Nanobody mutations at a helical site on Ribonuclease 3

An arginine on a loop between helices stands out at this site, which also has a cluster of leucines and several acidic side chains. The target is Ribonuclease 3 from Acidobacteriota, a member of an enzyme family that cuts double-stranded RNA.

Target sequence: MSGRQGALGRLEAGLGHRFARPELLEQALRHRSAAHEQKIPSSERLEFLGDAALSHAVAALLFARWPDASEGDLTRARAALVREASLAGLAERLGLAAALELGSGLREGAAPPAVLADALEAVLGALLLDGGWRSLRAAVNRLVSPLLATLDPAQLALEEPKSTLQELAQKQGLPLPVYREVETRGPAHRRVYVYEVEFGGRVLARGEGPSKKAAQQEAARHGLETLEA

Starting nanobody: QVQLQESGGGLVQAGGSLRLSCAASGSISRILGVGWYRQAPGKEREFVAAINRNGRTEYRDSVKGRFTISRDNAKNTVYLQMNSLKPEDTAVYYCAAVVLKGGYLSIYWGQGTQVTVSS

Predicted structure:
């Protein structure tokens, strides 16, 4: 048996799906570089389909898993789960690199994260066509469930403090938080920005960082800690 | 850049106890939670227990009351106390850490430790 056939078997086992139309899986694993050399269809159309299917399946899973989470929490969690680096990690767990068909100009064994992430999307697109929505959602649940077992929406609030503080103000009928730069110090290559955040018309907290965005995020984080939210 | 090292597995008689350890090193400040998973031969890897950064725990129904997950922050170690072990608990046990870095989630797995429960 070829090593690639073993990799395909492990991929199907990891997905919990055996392809009735193996040509769909073969297309999903064919990078555009190889498809161009052979003048046959690449994975690209399946990537398009798989991107939408994945987003749907993850959203459905999160919606059911966290019935009391805010829309903002659900949006942040979905984004974190479907981001390129997250998908590349899942693709590595599935052994996708060993199953990929790459053109002569790309080297195996160290496929870029973007290639791995696109391949996973393409495989999920192919799975949708081969097994339908139920099979797709089952595969996505299998892949994502380990991440969800350790994930708590409250933890995400501390990683997105500006959005969380905004949501809190809206729920309380208060004006949106206002961020003001109150100090900039240090030489140009080591600049430190200091921001205050105003919540409910009062200065709530300060934060600093190497960029305006980082300083605002830190101010919001300190503000949330002050509110004991 | 998180490394996980499991220990504490071994052979035990039915009804016995084992305590598994998962020691974390590397970039540990961003760990959101740690879970234990197990895989028996010919079966899929399944969730066992998890503890998140806030101390909340979750358990597979079949281990509730028998297994306890806990954390020692000073040692950066998560424990799985397994009591009243049954032959059905025989598996390779893996710990996994979920990390949020740069706005994306990653999961890091240990290499596993064998637990064998004889009748």
């Amino acid at each position: 048996m070829s090593g690639r056939q073993g990799a395909l078997g492990r991929l199907e086992a990891g997905l919990g799906h055996r392809f009735a139309r193996p040509e769909l899986l073969e297309q999903a694993l064919r990078h555009r570089s190889a498809a161009h050399e052979q003048k046959i269809p690449s994975s690209e159309r399946l990537e398009f389909l798989g991107d939408a299917a994945l987003s749907h399946a993850v959203a459905a899973l999160l919606f059911a898993r966290w019935p009391d989470a805010s829309e903002g929490d659900l949006t942040r969690a979905r984004a974190a789960l479907v981001r390129e680096a997250s998908l590349a990690g899942l693709a590595e767990r599935l052994g996708l690199a060993a199953a990929l068909e790459l053109g002569s100009g790309l080297r195996e064994g160290a496929a870029p994260p973007a290639v791995l992430a696109d391949a996973l999307e393409a495989v999920l697109g192919a799975l949708l066509l081969d097994g339908g929505w139920r099979s797709l959602r089952a595969a996505v649940n299998r892949l994502v469930s380990p991440l969800l077992a350790t994930l708590d929406p409250a933890q995400l609030a501390l990683e997105e403090p500006k959005s969380t503080l905004q949501e809190l103000a809206q729920k309380q009928g208060l004006p949106l938080p206002v961020y003001r730069e109150v100090e900039t110090r240090g030489p140009a290559h080591r600049r430190v920005y200091v921001y205050e955040v105003e919540f409910g018309g009062r200065v709530l907290a300060r934060g600093e960082g190497p960029s305006k965005k980082a300083a605002q995020q830190e101010a919001a984080r300190h503000g949330l800690e002050t509110l004991e939210a | 850049q998180v490394q996980l090292q499991e220990s504490g597995g071994g052979l035990v008689q039915a009804g016995g106890s084992l305590r598994l350890s998962c020691a974390a090193s590397g970039s540990i400040s961003r760990i959101l939670g740690v879970g234990w998973y197990r895989q028996a031969p010919g079966k899929e890897r399944e969730f066992v227990a998890a503890i998140n950064r806030n101390g909340r725990t979750e358990y597979r129904d079949s281990v509730k009351g028998r297994f306890t997950i806990s954390r020692d922050n000073a040692k950066n170690t998560v424990y799985l106390q397994m009591n009243s072990l049954k032959p059905e608990d025989t598996a390779v046990y893996y710990c996994a850490a979920v990390v949020l870095k740069g706005g994306y989630l990653s999961i890091y797995w240990g290499q596993g430790t064998q637990v064998t429960v004889s009748s």

All structures and binding outcomes here are computed predictions, and none is a laboratory measurement. Residues are numbered sequentially along each chain, without an antibody numbering scheme. Each round mutates the reference, meaning the best binder so far, which at first is the starting nanobody.

Round 1. Q: In CDR3, the backbone of G103 hydrogen-bonds to target R83, and Y104 rests against target R83 and A85. What does G103Y/Y104L do? A: The variant ranks far lower and has no reliable pose, so the reference stays. The loop may need the flexibility or small size of glycine, although the two mutations are not tested separately.

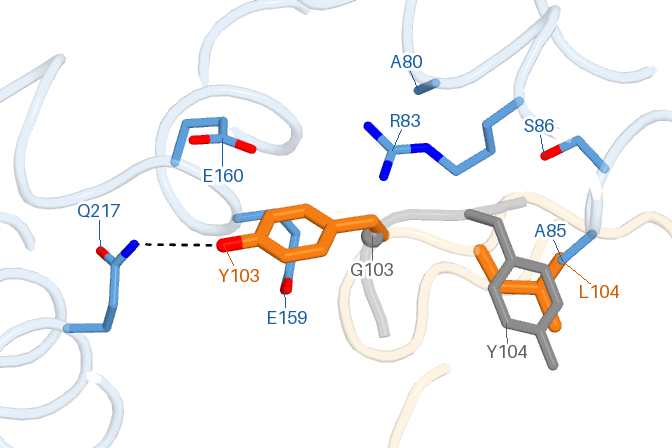
G103Y/Y104L, with old side chains in gray, new ones in orange, and target residues including R83, A85 and S86 in blue. Only one of the repeated predictions is pictured each time, with dashes for its possible hydrogen bonds; the discussion ignores those that don't recur across predictions.

Round 2. Q: N52 in CDR2 grazes target T150, D152 and Q155, while I107 in CDR3 lies against target L147. How does N52F/I107L fare? A: It is predicted to be neutral and is not kept. F52 meets target T150, L151 and D152, and L107 covers target P146 and L147. Binder L32 gains target E159 but loses its backbone hydrogen bond to target Q155, so gains and losses may cancel.

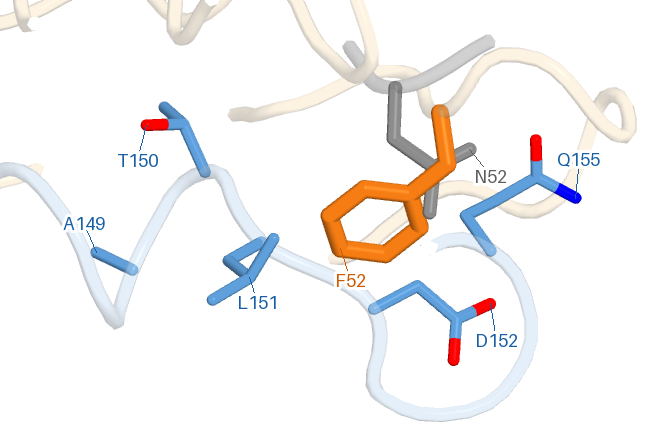
N52F beside target T150, L151, D152 and Q155.

Round 3. Q: V98 in CDR3 sits against target L147 and T150. What is the effect of V98M? A: The predicted effect is strongly negative, and the reference is unchanged. No dependable pose emerges, but methionine is probably too long for a space that suits the compact, branched valine.

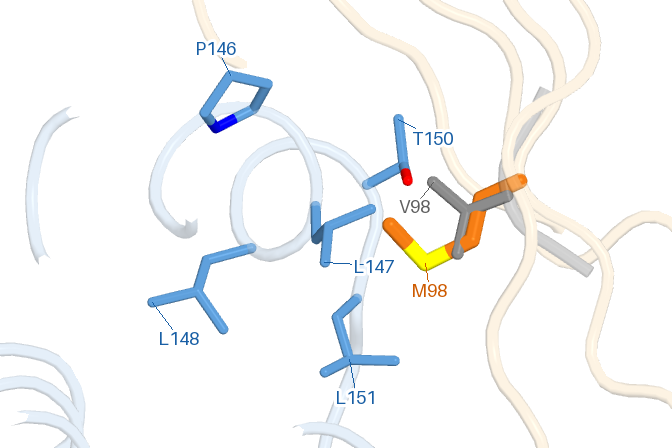
V98M with target P146, L147, T150 and L151.

Round 4. Q: R56 in CDR2 only brushes target D152, and L100 in CDR3 contacts target L156 and E159. Where does R56K/L100I rank? A: It ranks about level with the reference, which stays. K56 makes no lasting contact, and I100 keeps the same partners as leucine. Preserving the charge at one position and the hydrophobic volume at the other apparently changes little.

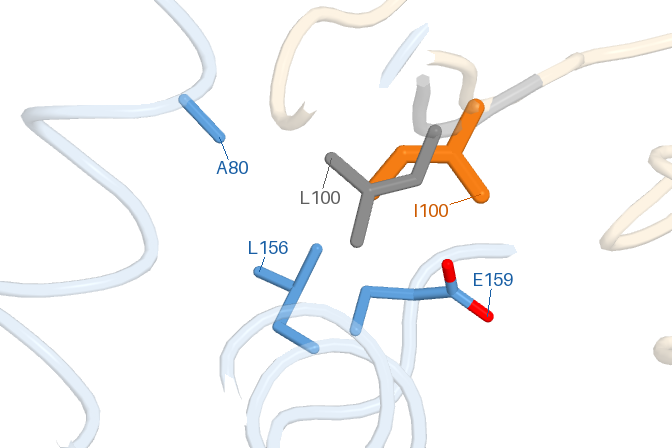
L100I near target A80, L156 and E159.

Round 5. Q: Binder L100 still lies against target L156 and E159. What happens with L100Y? A: This variant is predicted to bind much better and becomes the reference. Y100 keeps both partners and also reaches target A80 and E160, while binder R53 gains a salt bridge to target E159. Some contacts go, including the hydrogen bond from binder Y37 to the backbone of target P146. The larger ring probably more than compensates by spanning two separate segments of the target chain.

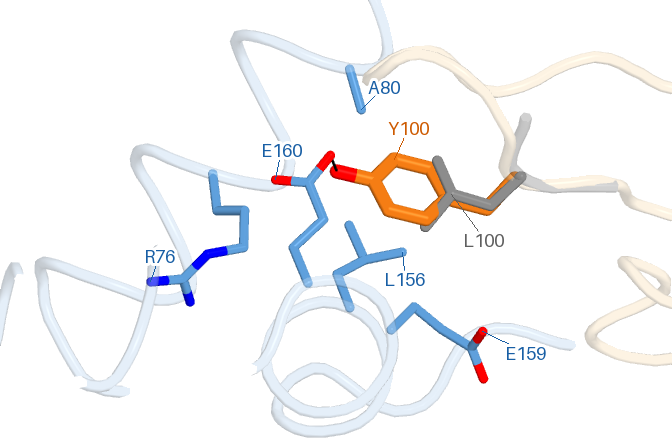
L100Y among target R76, A80, L156, E159 and E160.

Round 6. Q: L32 in CDR1 touches target Q155 and E159, with a backbone hydrogen bond to the former, and binder R56 now hydrogen-bonds to the backbone of target L151. What follows from L32N/R56L? A: The pair is predicted to diminish binding sharply and is dropped. The binder cannot be placed with confidence. Losing hydrophobic packing at 32 or the arginine's hydrogen bond at 56 could each be responsible.

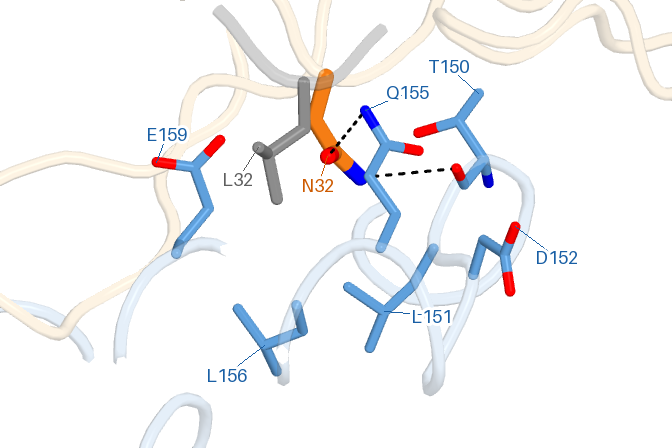
L32N with target L151, Q155, L156 and E159.

Round 7. Q: Binder Y100 spans target A80, L156, E159 and E160, and the backbone of binder G103 bonds to target R83. How does Y100V/G103E compare? A: It ranks far lower, leaving the reference in place. E103 keeps the backbone bond and adds a salt bridge to target R83, but V100 reaches only target E159. The lost aromatic packing is a likely cause, though removing the glycine may also cost something, as it may in round 1.

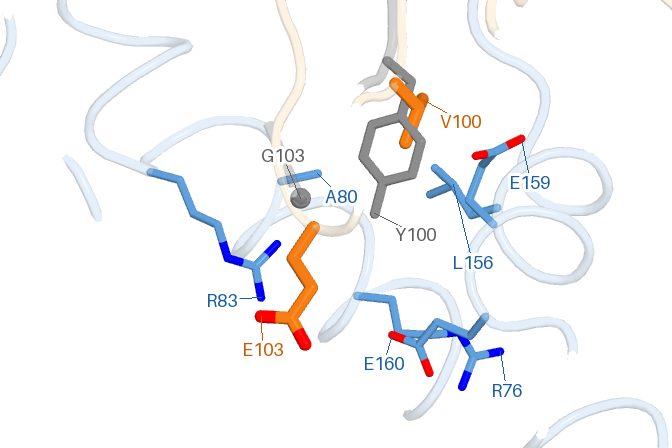
Y100V/G103E near target A80, R83, L156, E159 and E160.

Round 8. Q: L105 in CDR3 nestles against target A80 and L81, and its backbone hydrogen-bonds to target A80 and S86. With binder L32 still on target Q155 and E159, what does L32Y/L105D do? A: It is predicted to be highly deleterious and is set aside, with no trustworthy pose to inspect. Burying a charged aspartate among hydrophobic residues is probably costly, and tyrosine may also crowd position 32.

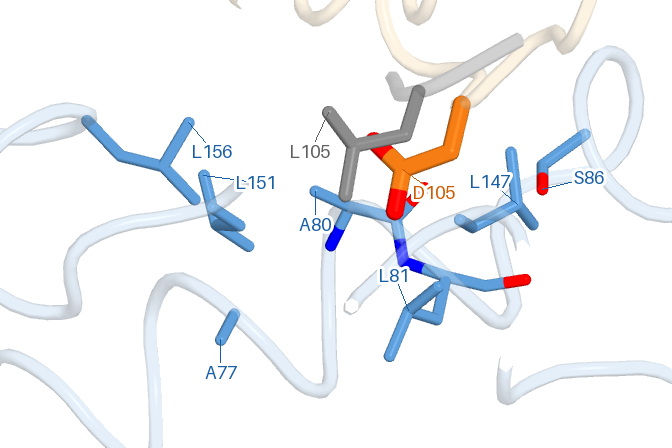
L105D laid onto the reference pose, with target A80, L81, S86, L147 and L151.

Round 9. Q: In CDR3, Y104 covers target R83, A85 and S86, while S106 scarcely reaches target L147. What comes of Y104S/S106L? A: The pair is predicted to boost binding, and both mutations enter the reference. S104 touches only target R83, L106 takes over the contact with target A85, and binder L105 gains target L156. The loop may settle better with its bulk moved from 104 to 106, but neither mutation can be credited alone.

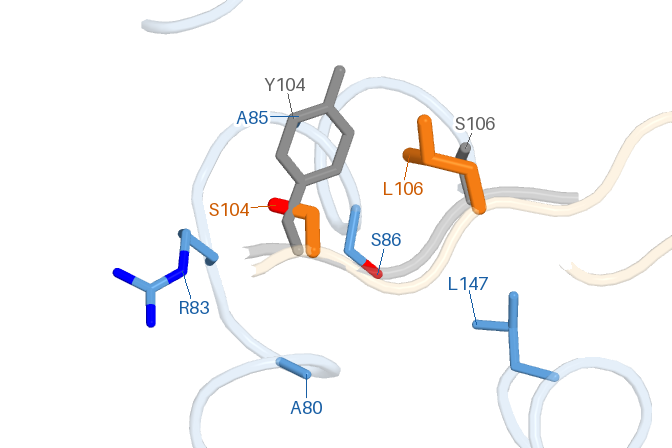
Y104S/S106L beside target R83, A85, S86 and L147.

Round 10. Q: G33 in CDR1 makes glancing contact with target T150, and binder S104 leans on target R83. How does G33A/S104F fare? A: It is predicted to bind much worse and is not kept. A33 makes only faint contacts, while F104 meets target A80, R83 and A85. Binder Y100, L105 and L106 lose target A80, L156 and A85, respectively. The ring may displace its neighbors, or the added methyl at 33 may strain CDR1.

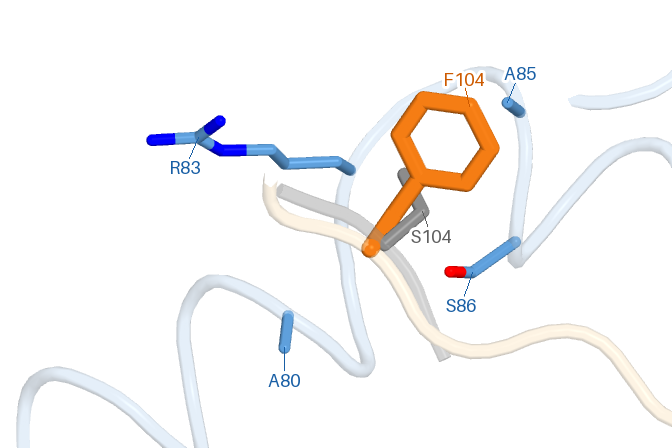
S104F with target A80, R83, A85 and S86.

Round 11. Q: Binder S104 touches target R83, and binder I107 rests on target P146 and L147. What is the effect of S104E/I107Q? A: The predicted effect is positive, making this the new reference. E104 forms a salt bridge with target R83 and a hydrogen bond to the backbone of target A85, while Q107 stays on target L147. Binder Y37 gains a hydrogen bond to target R93, although binder L105 gives up its backbone bond to target A80. Polar pairing at 104 plausibly helps, but the gain could also come from position 107.

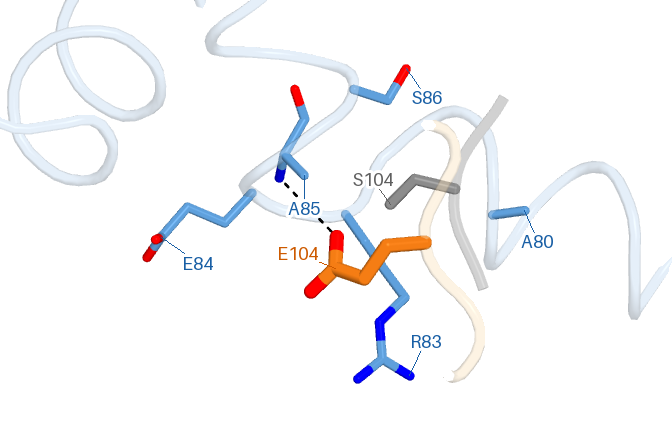
S104E near target R83, E84, A85 and S86.

Round 12. Q: E58 in CDR2 forms a salt bridge with target R65 and touches target A149. Binder L105 now sits among target A80, L81, L147 and L151, bonded backbone to backbone with target S86. Where does E58D/L105Q rank? A: It ranks far lower, with no convincing pose, and the reference holds. Glutamine is probably too polar for the leucine cluster, and the shorter aspartate may fail to reach target R65.

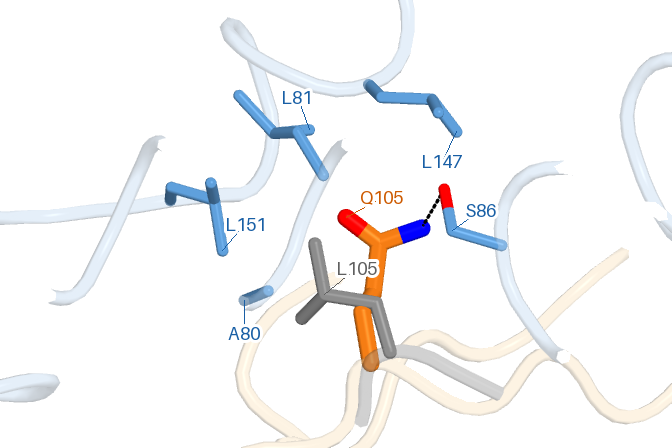
L105Q among target A80, L81, S86, L147 and L151.

Round 13. Q: In CDR2, N52 touches target T150 and hydrogen-bonds to the backbone of target L151, while N54 hydrogen-bonds to target D152. What does N52K/N54K do? A: It is predicted to bind worse and is dropped. K52 keeps the bond to target L151, but K54 lies against target D152 without a hydrogen bond or salt bridge. Binder Y37 and Y100 also lose their hydrogen bonds to target R93 and E160, respectively. Two long, like-charged side chains close together may shift the fit.

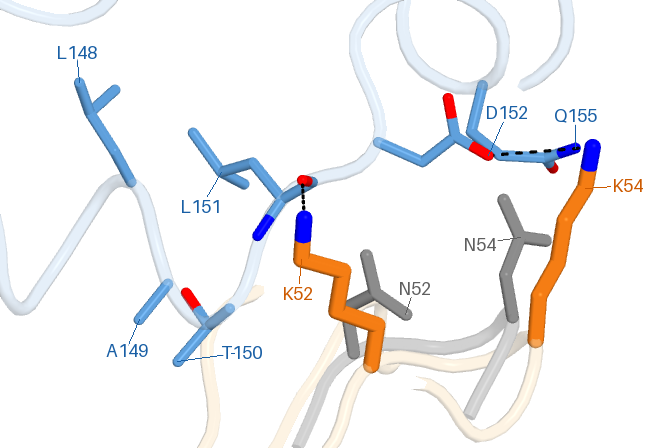
N52K/N54K beside target A149, T150, L151 and D152.

Round 14. Q: Binder E58 still pairs with target R65, and binder L105 fills the space by target A80, L81, L147 and L151. What happens with E58Y/L105Y? A: The predicted effect is strongly negative, so the reference stays. Y58 touches target A149 but cannot form the salt bridge. Y105 keeps the hydrophobic partners and adds target L156, yet loses the backbone bond to target S86. An oversized ring at 105, the missing charge at 58, or both could explain the drop.

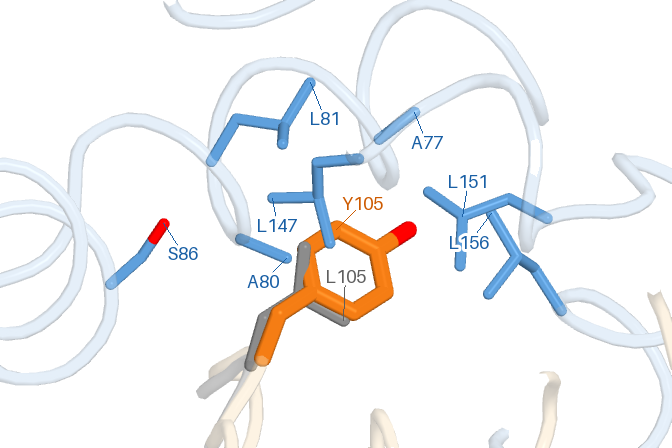
L105Y with target A80, L81, S86, L147, L151 and L156.

Round 15. Q: Binder N54 hydrogen-bonds to target D152, and binder E104 engages target R83 and the backbone of target A85. How does N54H/E104N compare? A: It is predicted to be neutral, and the reference is retained. H54 touches target D152 without the hydrogen bond. N104 loses the salt bridge but still touches target R83 and bonds to target A85, while binder L105 gains a backbone hydrogen bond to target S86. This suggests that a negative charge at 104 is not essential.

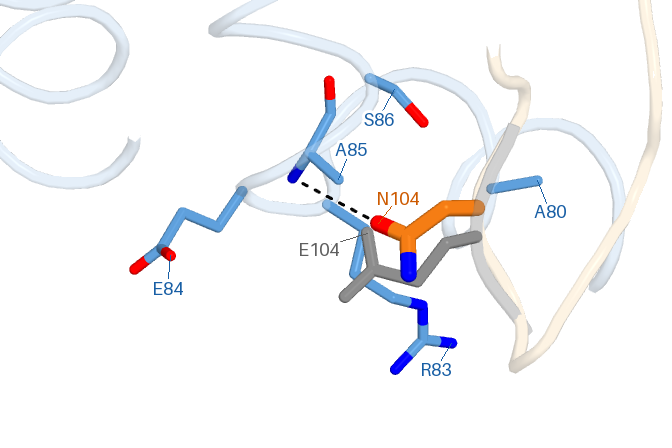
E104N near target R83, E84, A85 and S86.

The best design overall is the one from round 11. It differs from the starting nanobody by L100Y/Y104E/S106L/I107Q and is predicted to bind far better.

Final sequence: QVQLQESGGGLVQAGGSLRLSCAASGSISRILGVGWYRQAPGKEREFVAAINRNGRTEYRDSVKGRFTISRDNAKNTVYLQMNSLKPEDTAVYYCAAVVYKGGELLQYWGQGTQVTVSS

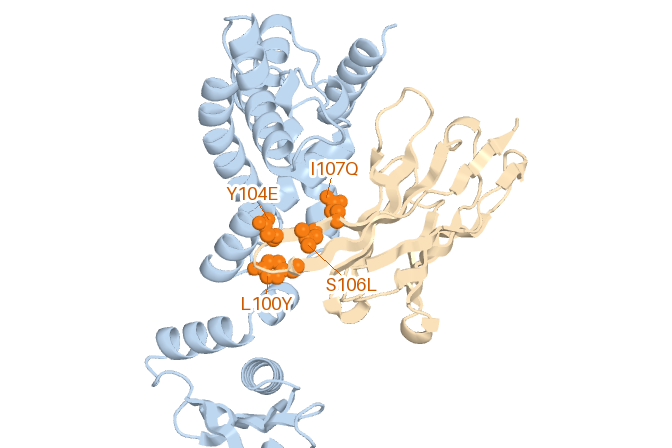
The whole final complex, with the target in pale blue, the binder in pale orange and the side chains that differ from the start as orange spheres.

The predictions favor an interface built around the binder's CDR3. Tyrosine at 100, spanning target A80, L156, E159 and E160, has the clearest support because its benefit appears in a single mutation. Compact valine is preferred to methionine at 98, against target L147 and T150. Leucine appears to suit 105, among target A80, L81, L147 and L151, although every replacement there comes with a second mutation.

Around this core, the favored designs keep glycine at binder position 103 and a polar, non-aromatic residue at 104, facing target R83 and A85. Leucine at 106 and glutamine at 107 each belong to a favorable pair. Outside CDR3, the best design keeps L32 against target L151 and E159, asparagines at 52 and 54 for hydrogen bonds to target L151 and D152, and E58 opposite target R65. Its framework aromatics Y37, F47 and W109 cover the area around target R93 and P146.

The predictions argue against a longer side chain at binder position 98 and, on the less certain evidence of paired mutations, against shrinking 100, replacing G103, L32 or E58, placing a charged, polar or aromatic residue at 105, or putting lysines at both 52 and 54. A new salt bridge or a broader contact is not enough in itself, since variants that gain one can still rank far lower.